# A helical minibinder on the surface of thioredoxin

The binder covered a patch of a thioredoxin from Actinomycetota, made mostly of loops, with a helix proline and a strand valine at its edges. The patch included the active-site loop, which thioredoxins use to reduce disulfides. The outcomes below came from scoring the interfaces of predicted structures, so neither structures nor outcomes were measured.

Target sequence: MGANTVAVTDTTFKDAVLGADKPVLVDFWATWCGPCRMVAPVLEEIARDHADKLTVAKLDVDESPSTARDFQIMSIPTMILFDKGQPVKTIVGAKGKAALLRELDSIVGQSA

Starting binder, 65 residues: MTEEELLRELRRYAEIARRNYDSRDQAASALEFRFRQLVPGFSKEEKARLRRAAEEIAEEYFRGF

The predicted pose of the binder on its target:
Amino acid sequence: MGANTVAVTDTTFKDAVLGADKPVLVDFWATWCGPCRMVAPVLEEIARDHADKLTVAKLDVDESPSTARDFQIMSIPTMILFDKGQPVKTIVGAKGKAALLRELDSIVGQSA
Amino acid sequence: MTEEELLRELRRYAEIARRNYDSRDQAASALEFRFRQLVPGFSKEEKARLRRAAEEIAEEYFRGF
């Protein structure tokens, strides 16, 4: 768990993600997933740099299989942007920081 | 589900992953994710056999990346 991202689980997902006041980017990951480990530091940077507009949460699909099933996760990493309790964008596969920020542009706007 | 049914699904999914992902690592991660969804309920010995077969499927379907 990084300093700027928050863990969510099957039991906390509804309140922490669907009930959140800010948009939440949820990273679906697992410890055995190499590409997931490559994207983790990028997500920490985004979480740090955009904390005023976005929460970045991480869900371990091995610990929380029900939520992964509910959102029909078919591969990892997969990131889903939730806004006002609705999934509004899905990003599949590991991406670099610039690519992720382009996907999130509607929320984080122009970077500094 | 039987071992044969699991492996049939993995081969189907490997073909989909080969077409949909840009790198072998991402396709392999997707196949591993699917394997782990399907394998609960099998014995330790069955899981080891299925793991070896899954590795063979990945080698076959992802060779061309």

Helix 2 of the binder made most of the starting contacts. Its F33 lay among target W32, V61 and I73 through I76, while E32 and R36 rested on target W32, and S29 on target P35. Binder Y13, Q26 and S29 formed hydrogen bonds to the target backbone, and Y21 reached target S75 and V92.

Each round altered the best design so far and was compared with it. All substitutions refer to the binder.

## The loop beside target V92

In round 1, Y21F/V39T was predicted to diminish binding. Loop residue Y21 had hydrogen-bonded to target S75 and leaned on V92, whereas V39 in helix 2 had no stable contact. The variant could not be placed reliably, leaving the effects of the lost hydroxyl and the more polar threonine unresolved. The starting design was retained.

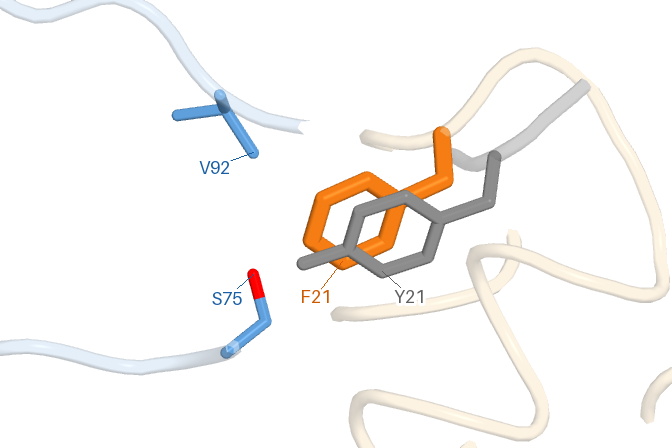
Y21F near target S75 and V92, with the old side chain gray, the new one orange and target residues blue. Each close-up shows one of several predicted models, with close polar atoms joined by dashes; the text follows the consensus of the predictions, so the two can differ.

Round 2 tried N20Q/Y21F, and predicted affinity rose sharply. F21 gave up the hydrogen bond but packed against target S75 and V92, and the longer Q20 in helix 1 just reached V92. A plain aromatic ring may have suited this partly nonpolar edge, though the credit belonged to the pair. Both were kept, and their success cast suspicion on V39T in round 1.

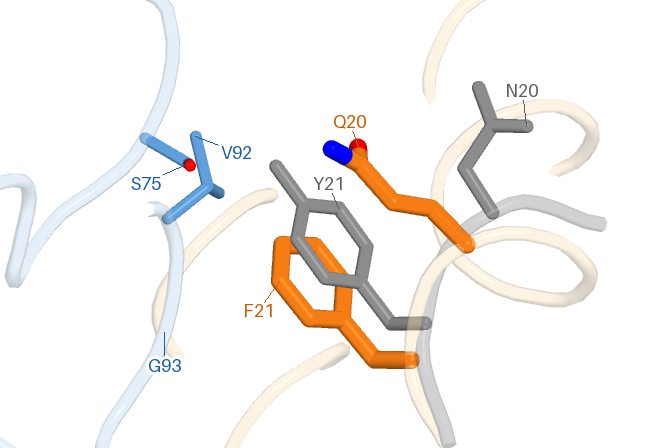
N20Q/Y21F beside target S75, V92 and G93.

## Helix 2 against target W32 and P35

With S29M/E32D in round 3, predicted binding was much weaker. S29 had sat against target P35 and E32 against W32, and the variant had no dependable pose. Methionine may have crowded the proline, or the shorter aspartate may have fallen short of the tryptophan. Neither was kept.

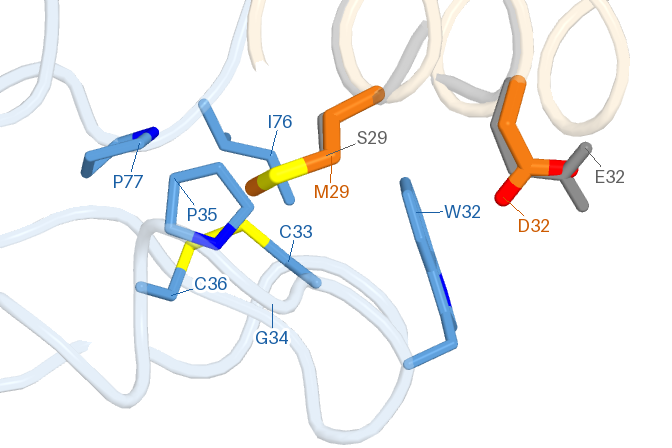
S29M/E32D laid onto the earlier design's pose, near target W32, C33 and P35.

Round 4 made E32V alone, which was predicted to diminish binding greatly and was dropped. The model again failed to settle on a placement. Glutamate can lay its methylene groups along a ring such as target W32 while leaving its charge in water. Valine, although more hydrophobic, is short and branched and probably could not do the same.

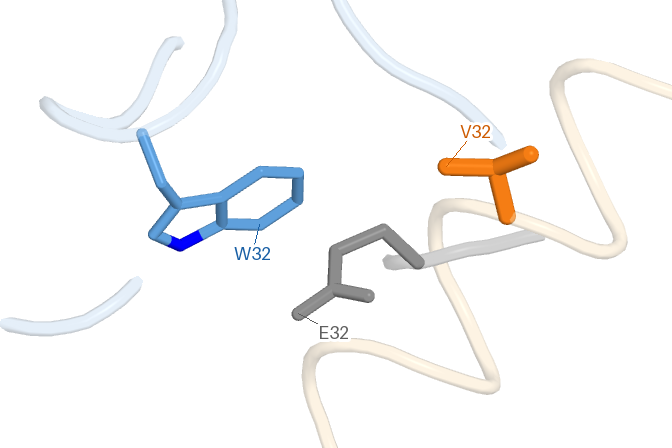
E32V beside target W32.

## Helix 1, the loop and helix 3

Predicted affinity rose with Y13A in round 5. In helix 1, Y13 had packed against target M74 and hydrogen-bonded to its backbone, whereas alanine made no lasting contact. The contacts did not explain the gain, but they showed that a modelled hydrogen bond could be dispensable. A13 was carried forward.

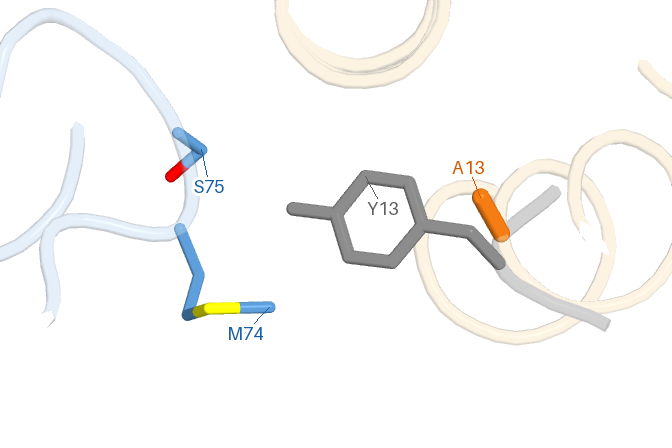
Y13A near target M74 and S75.

Round 6 combined F21Y/E55K, and predicted affinity fell steeply. Tyrosine stayed on target V92 and recovered its hydrogen bond to S75, while position 55 in helix 3 remained off the interface. Either the cost of taking a hydroxyl out of water or the distant charge reversal could have been responsible. The pair was discarded.

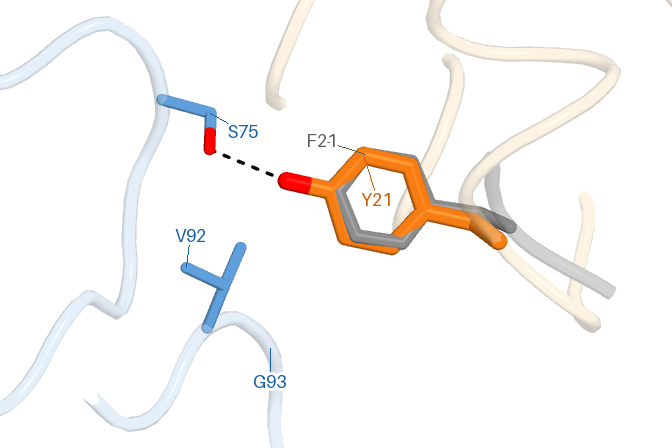
F21Y near target S75, V92 and G93.

## The central face of helix 2

In round 7, E32R/R36N made predicted binding far weaker and was not kept. Both original side chains had rested on target W32, and no trustworthy pose emerged without them. One substitution reversed a charge and the other shortened a long side chain, so either might have disturbed the packing around the ring.

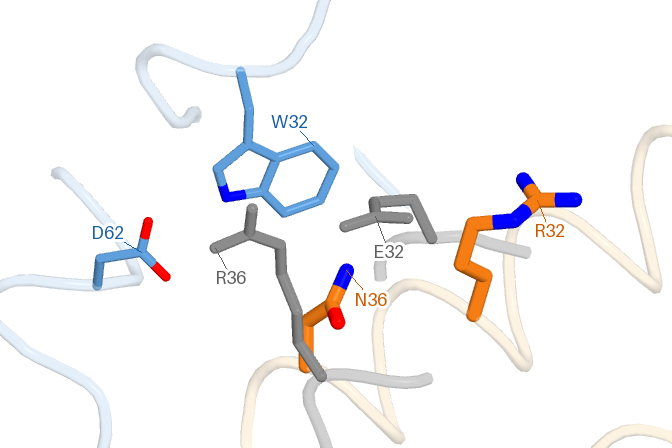
E32R/R36N near target W32 and D62.

S29A/R36K, in round 8, was predicted to diminish binding severely. S29 had touched target P35 and R36 had touched W32, but the variant's position was uncertain. Lysine preserves the charge of arginine without the flat guanidinium group that stacks well on tryptophan. That was a possible cause, although this round could not separate it from S29A. Both were set aside.

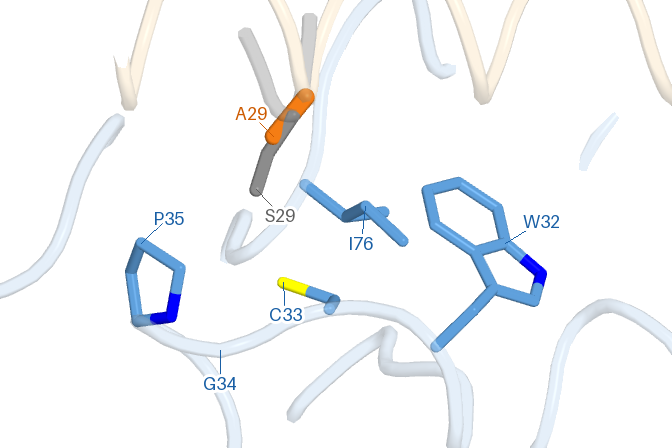
S29A near target W32, P35 and I76.

Round 9 introduced Q26L/F33A, and predicted affinity dropped a long way. Q26 had lain against target P35 and G93 and hydrogen-bonded to the backbone of A94, while F33 had filled the largely hydrophobic site around target V61, I73 and I76. Leucine has no polar side-chain group, and alanine would leave that site mostly empty. The variant lacked a reliable pose and was rejected.

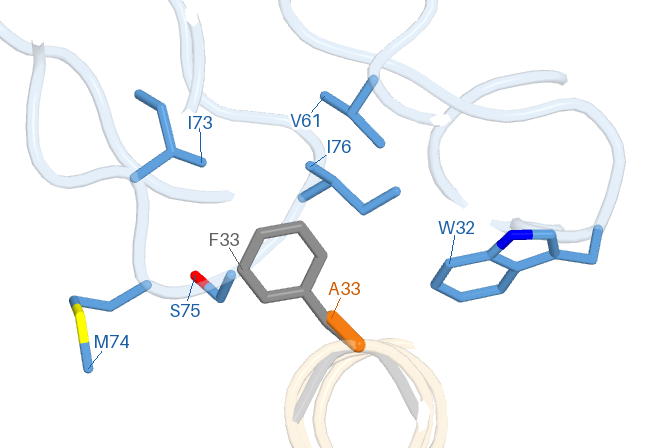
F33A laid onto the earlier design's pose, among target W32, V61 and I73 through I76.

Predicted binding was also much weaker with S29R/F33Y in round 10. The binder adopted a different pose, with R29 against target W32 instead of P35. Y33 still touched target W32, V61 and I73 and hydrogen-bonded to the I73 backbone, but it lost M74, S75 and I76. The added bulk or the hydroxyl may have displaced the helix, and neither substitution was retained.

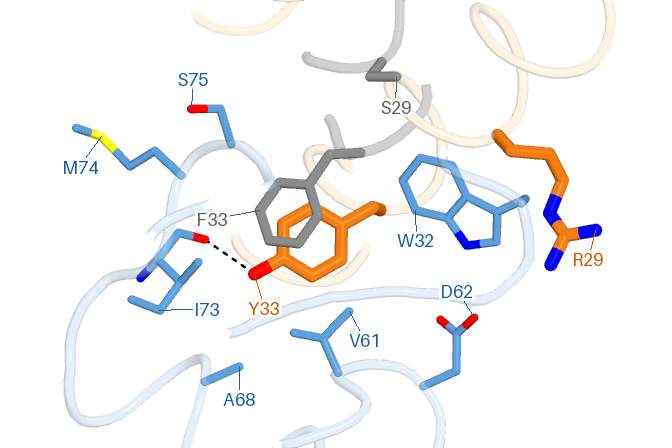
S29R/F33Y near target W32, V61, I73 and M74.

## The loop and neighboring helix positions

Round 11 tested F21V/Q26H, for which predicted affinity fell substantially. H26 preserved the contacts with target P35 and G93 and the hydrogen bond to A94, and binder A30 gained a contact with target S75. Valine at 21, however, no longer reached target V92. That loss seemed the likelier cause, though it was not isolated, and the pair was dropped.

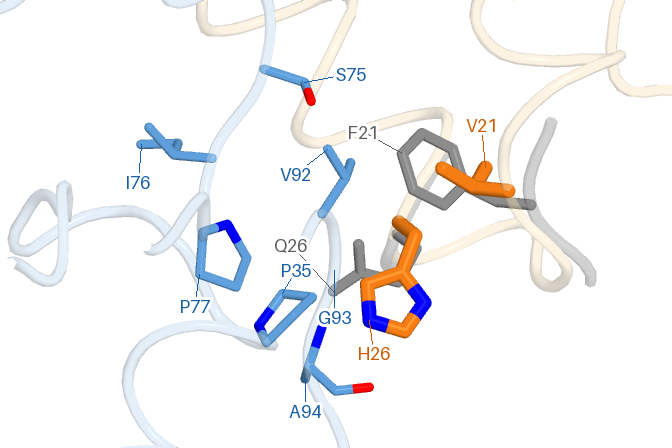
F21V/Q26H near target P35, S75, V92 and A94.

In round 12, S29A/Q37R was predicted to boost binding. A29 sat against target P35 as serine had, although binder D25 lost its contact there. Q37 had only grazed target I73, and R37 came close to target R69, a normally unfavorable meeting of like charges. The contacts thus offered no clear explanation, though alanine favors helices and suits a nonpolar proline ring. Both were kept, which pointed toward R36K as the difficulty in round 8.

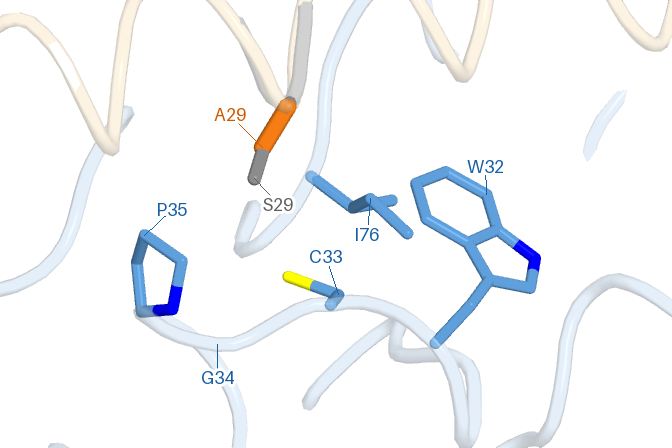
S29A beside target W32, P35 and I76.

F21Y/A30F followed in round 13 and left predicted binding far weaker. The large F30 packed on target S75, where alanine had only brushed M74 and S75, and Y21 barely reached S75 and V92. Binder D25 regained target P35, but F33 lost target V61. The extra ring may have wedged helix 2 away from the surface. Neither substitution was carried forward.

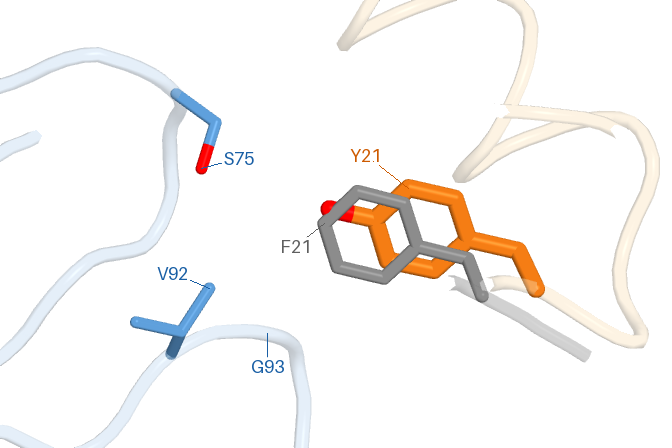
F21Y beside target S75, V92 and G93.

Round 14 made the single substitution Q20M, and predicted affinity fell markedly. Methionine packed against target V92, which glutamine had scarcely touched. This apparently sensible hydrophobic contact did not account for the result, and Q20 stayed.

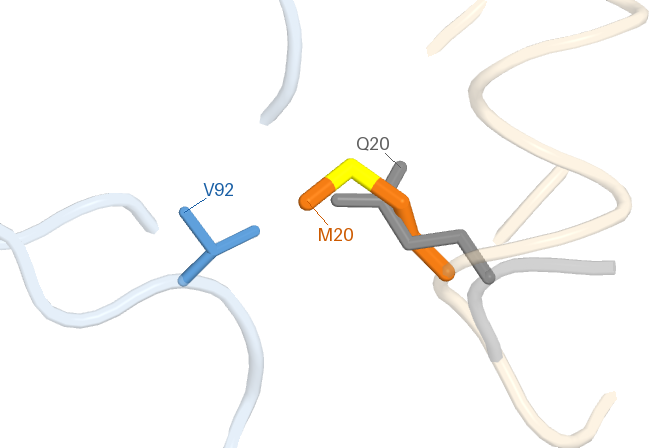
Q20M next to target V92.

In round 15, F21S/F33K was predicted to diminish binding heavily and was discarded. It removed the ring on target V92 together with the ring in the central site, and the model found no convincing placement. Serine offers little surface for packing, and burying a lysine among target V61, I73 and I76 would probably be costly.

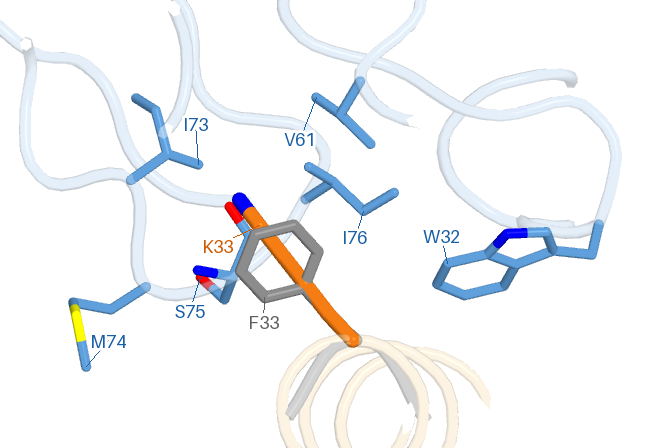
F33K laid onto the earlier design's pose, among target W32, V61 and I73 through I76.

With F21N/R37S in round 16, predicted binding was again much weaker. Asparagine lost the contact with target V92, and serine at 37 made no persistent contact. Removing the like charge near target R69 was evidently not enough to help. As in round 11, the loss of the loop's ring was a plausible cause, and the pair was not kept.

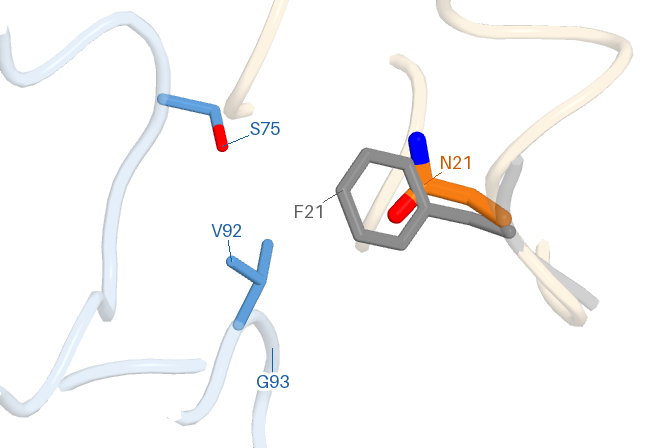
F21N near target S75, V92 and G93.

## Helix 2 near target M74 and P35

Round 17 tried A28D/R34N, and predicted binding was stronger. Neither position had held a stable contact, and D28 still had none, but N34 hydrogen-bonded to the backbone of target M74. Elsewhere, binder F21 gained packing on target S75, D25 returned to target P35, and R36 formed a salt bridge with target D62. A short amide suits an exposed loop backbone, and the helix may have seated better as a whole. Both substitutions were kept, with the credit shared.

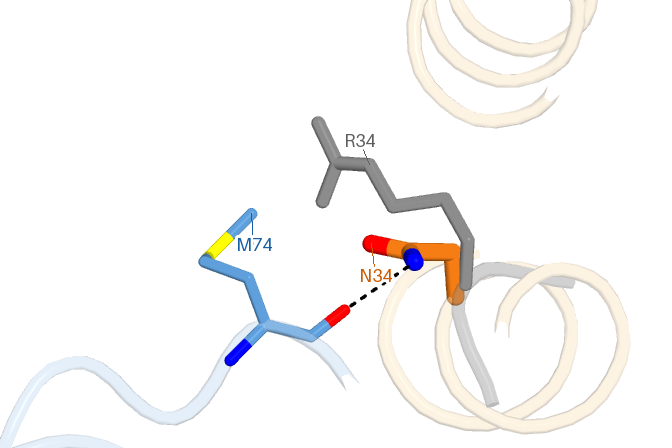
R34N beside target M74.

In round 18, F33V/N34S sent predicted affinity down steeply. F33 had contacted target V61 and I73 through I76, and N34 had bonded to M74, whereas the variant could not be positioned with confidence. Valine was probably too small for the central site, and serine may have been too short for the hydrogen bond. Both were rejected.

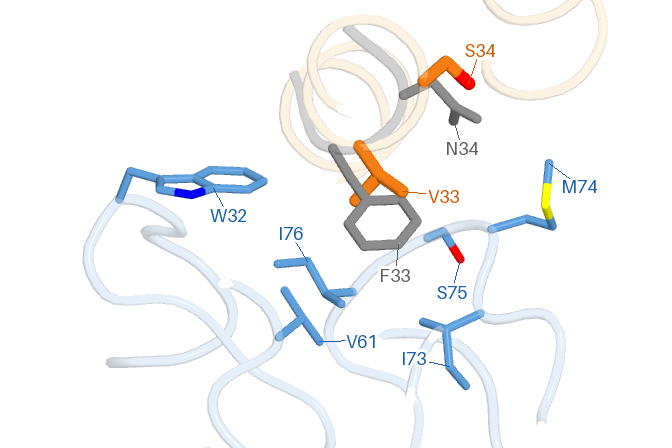
F33V/N34S near target V61, I73, M74 and I76.

Round 19 made A29L alone, which was predicted to diminish binding greatly. Leucine added target W32 and C33 to the contact with P35. However, binder D25 and Q26 both left P35, and Q26 lost its hydrogen bond to target A94. The larger side chain appeared to prop the start of helix 2 away from the target, so alanine remained.

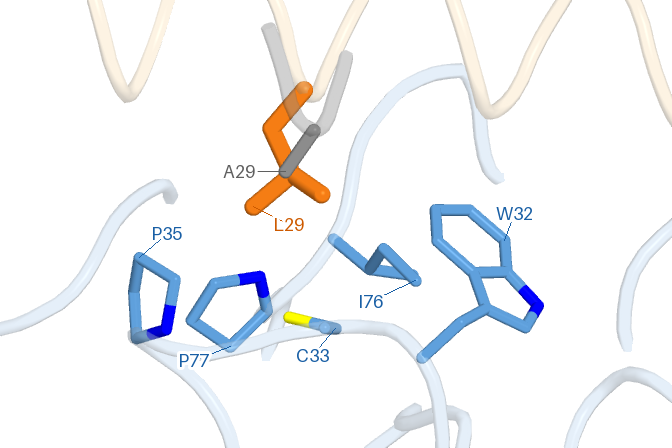
A29L among target W32, C33, P35 and I76.

## What this target wants from a binder

The best design overall came from round 17 and carried Y13A/N20Q/Y21F/A28D/S29A/R34N/Q37R. Its interface was modelled with confidence, and its predicted binding was far stronger than that of the starting design.

Final binder: MTEEELLRELRRAAEIARRQFDSRDQADAALEFNFRRLVPGFSKEEKARLRRAAEEIAEEYFRGF

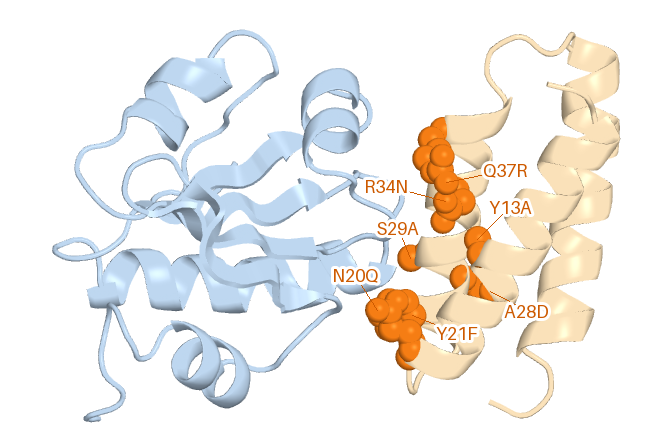
The final complex, with the target pale blue, the binder pale orange and side chains that differ from the start shown as orange spheres.

The predictions favored an interface built on two binder phenylalanines, with F33 among target V61 and I73 through I76, and F21 on target S75 and V92. Every later variant that replaced either ring fared worse, although each carried a second substitution. Binder position 29 needed a small side chain against target P35, with alanine in the best design.

Around this core, the predictions favored long or polar side chains. Binder E32 and R36 lay along target W32, with R36 also pairing with D62. Binder Q26 and N34 hydrogen-bonded to the backbones of target A94 and M74, while binder D25 and R37 rested on target P35 and M74. Alanine was preferred to tyrosine at binder position 13, and glutamine to methionine at 20.

The choices the predictions disfavored were bulk at binder position 29 and possibly 30, shorter side chains at 32 and probably 36, and small or charged replacements for the phenylalanines. Added hydrophobic contact was no guarantee of stronger predicted binding, especially when it displaced contacts that helix 2 already made.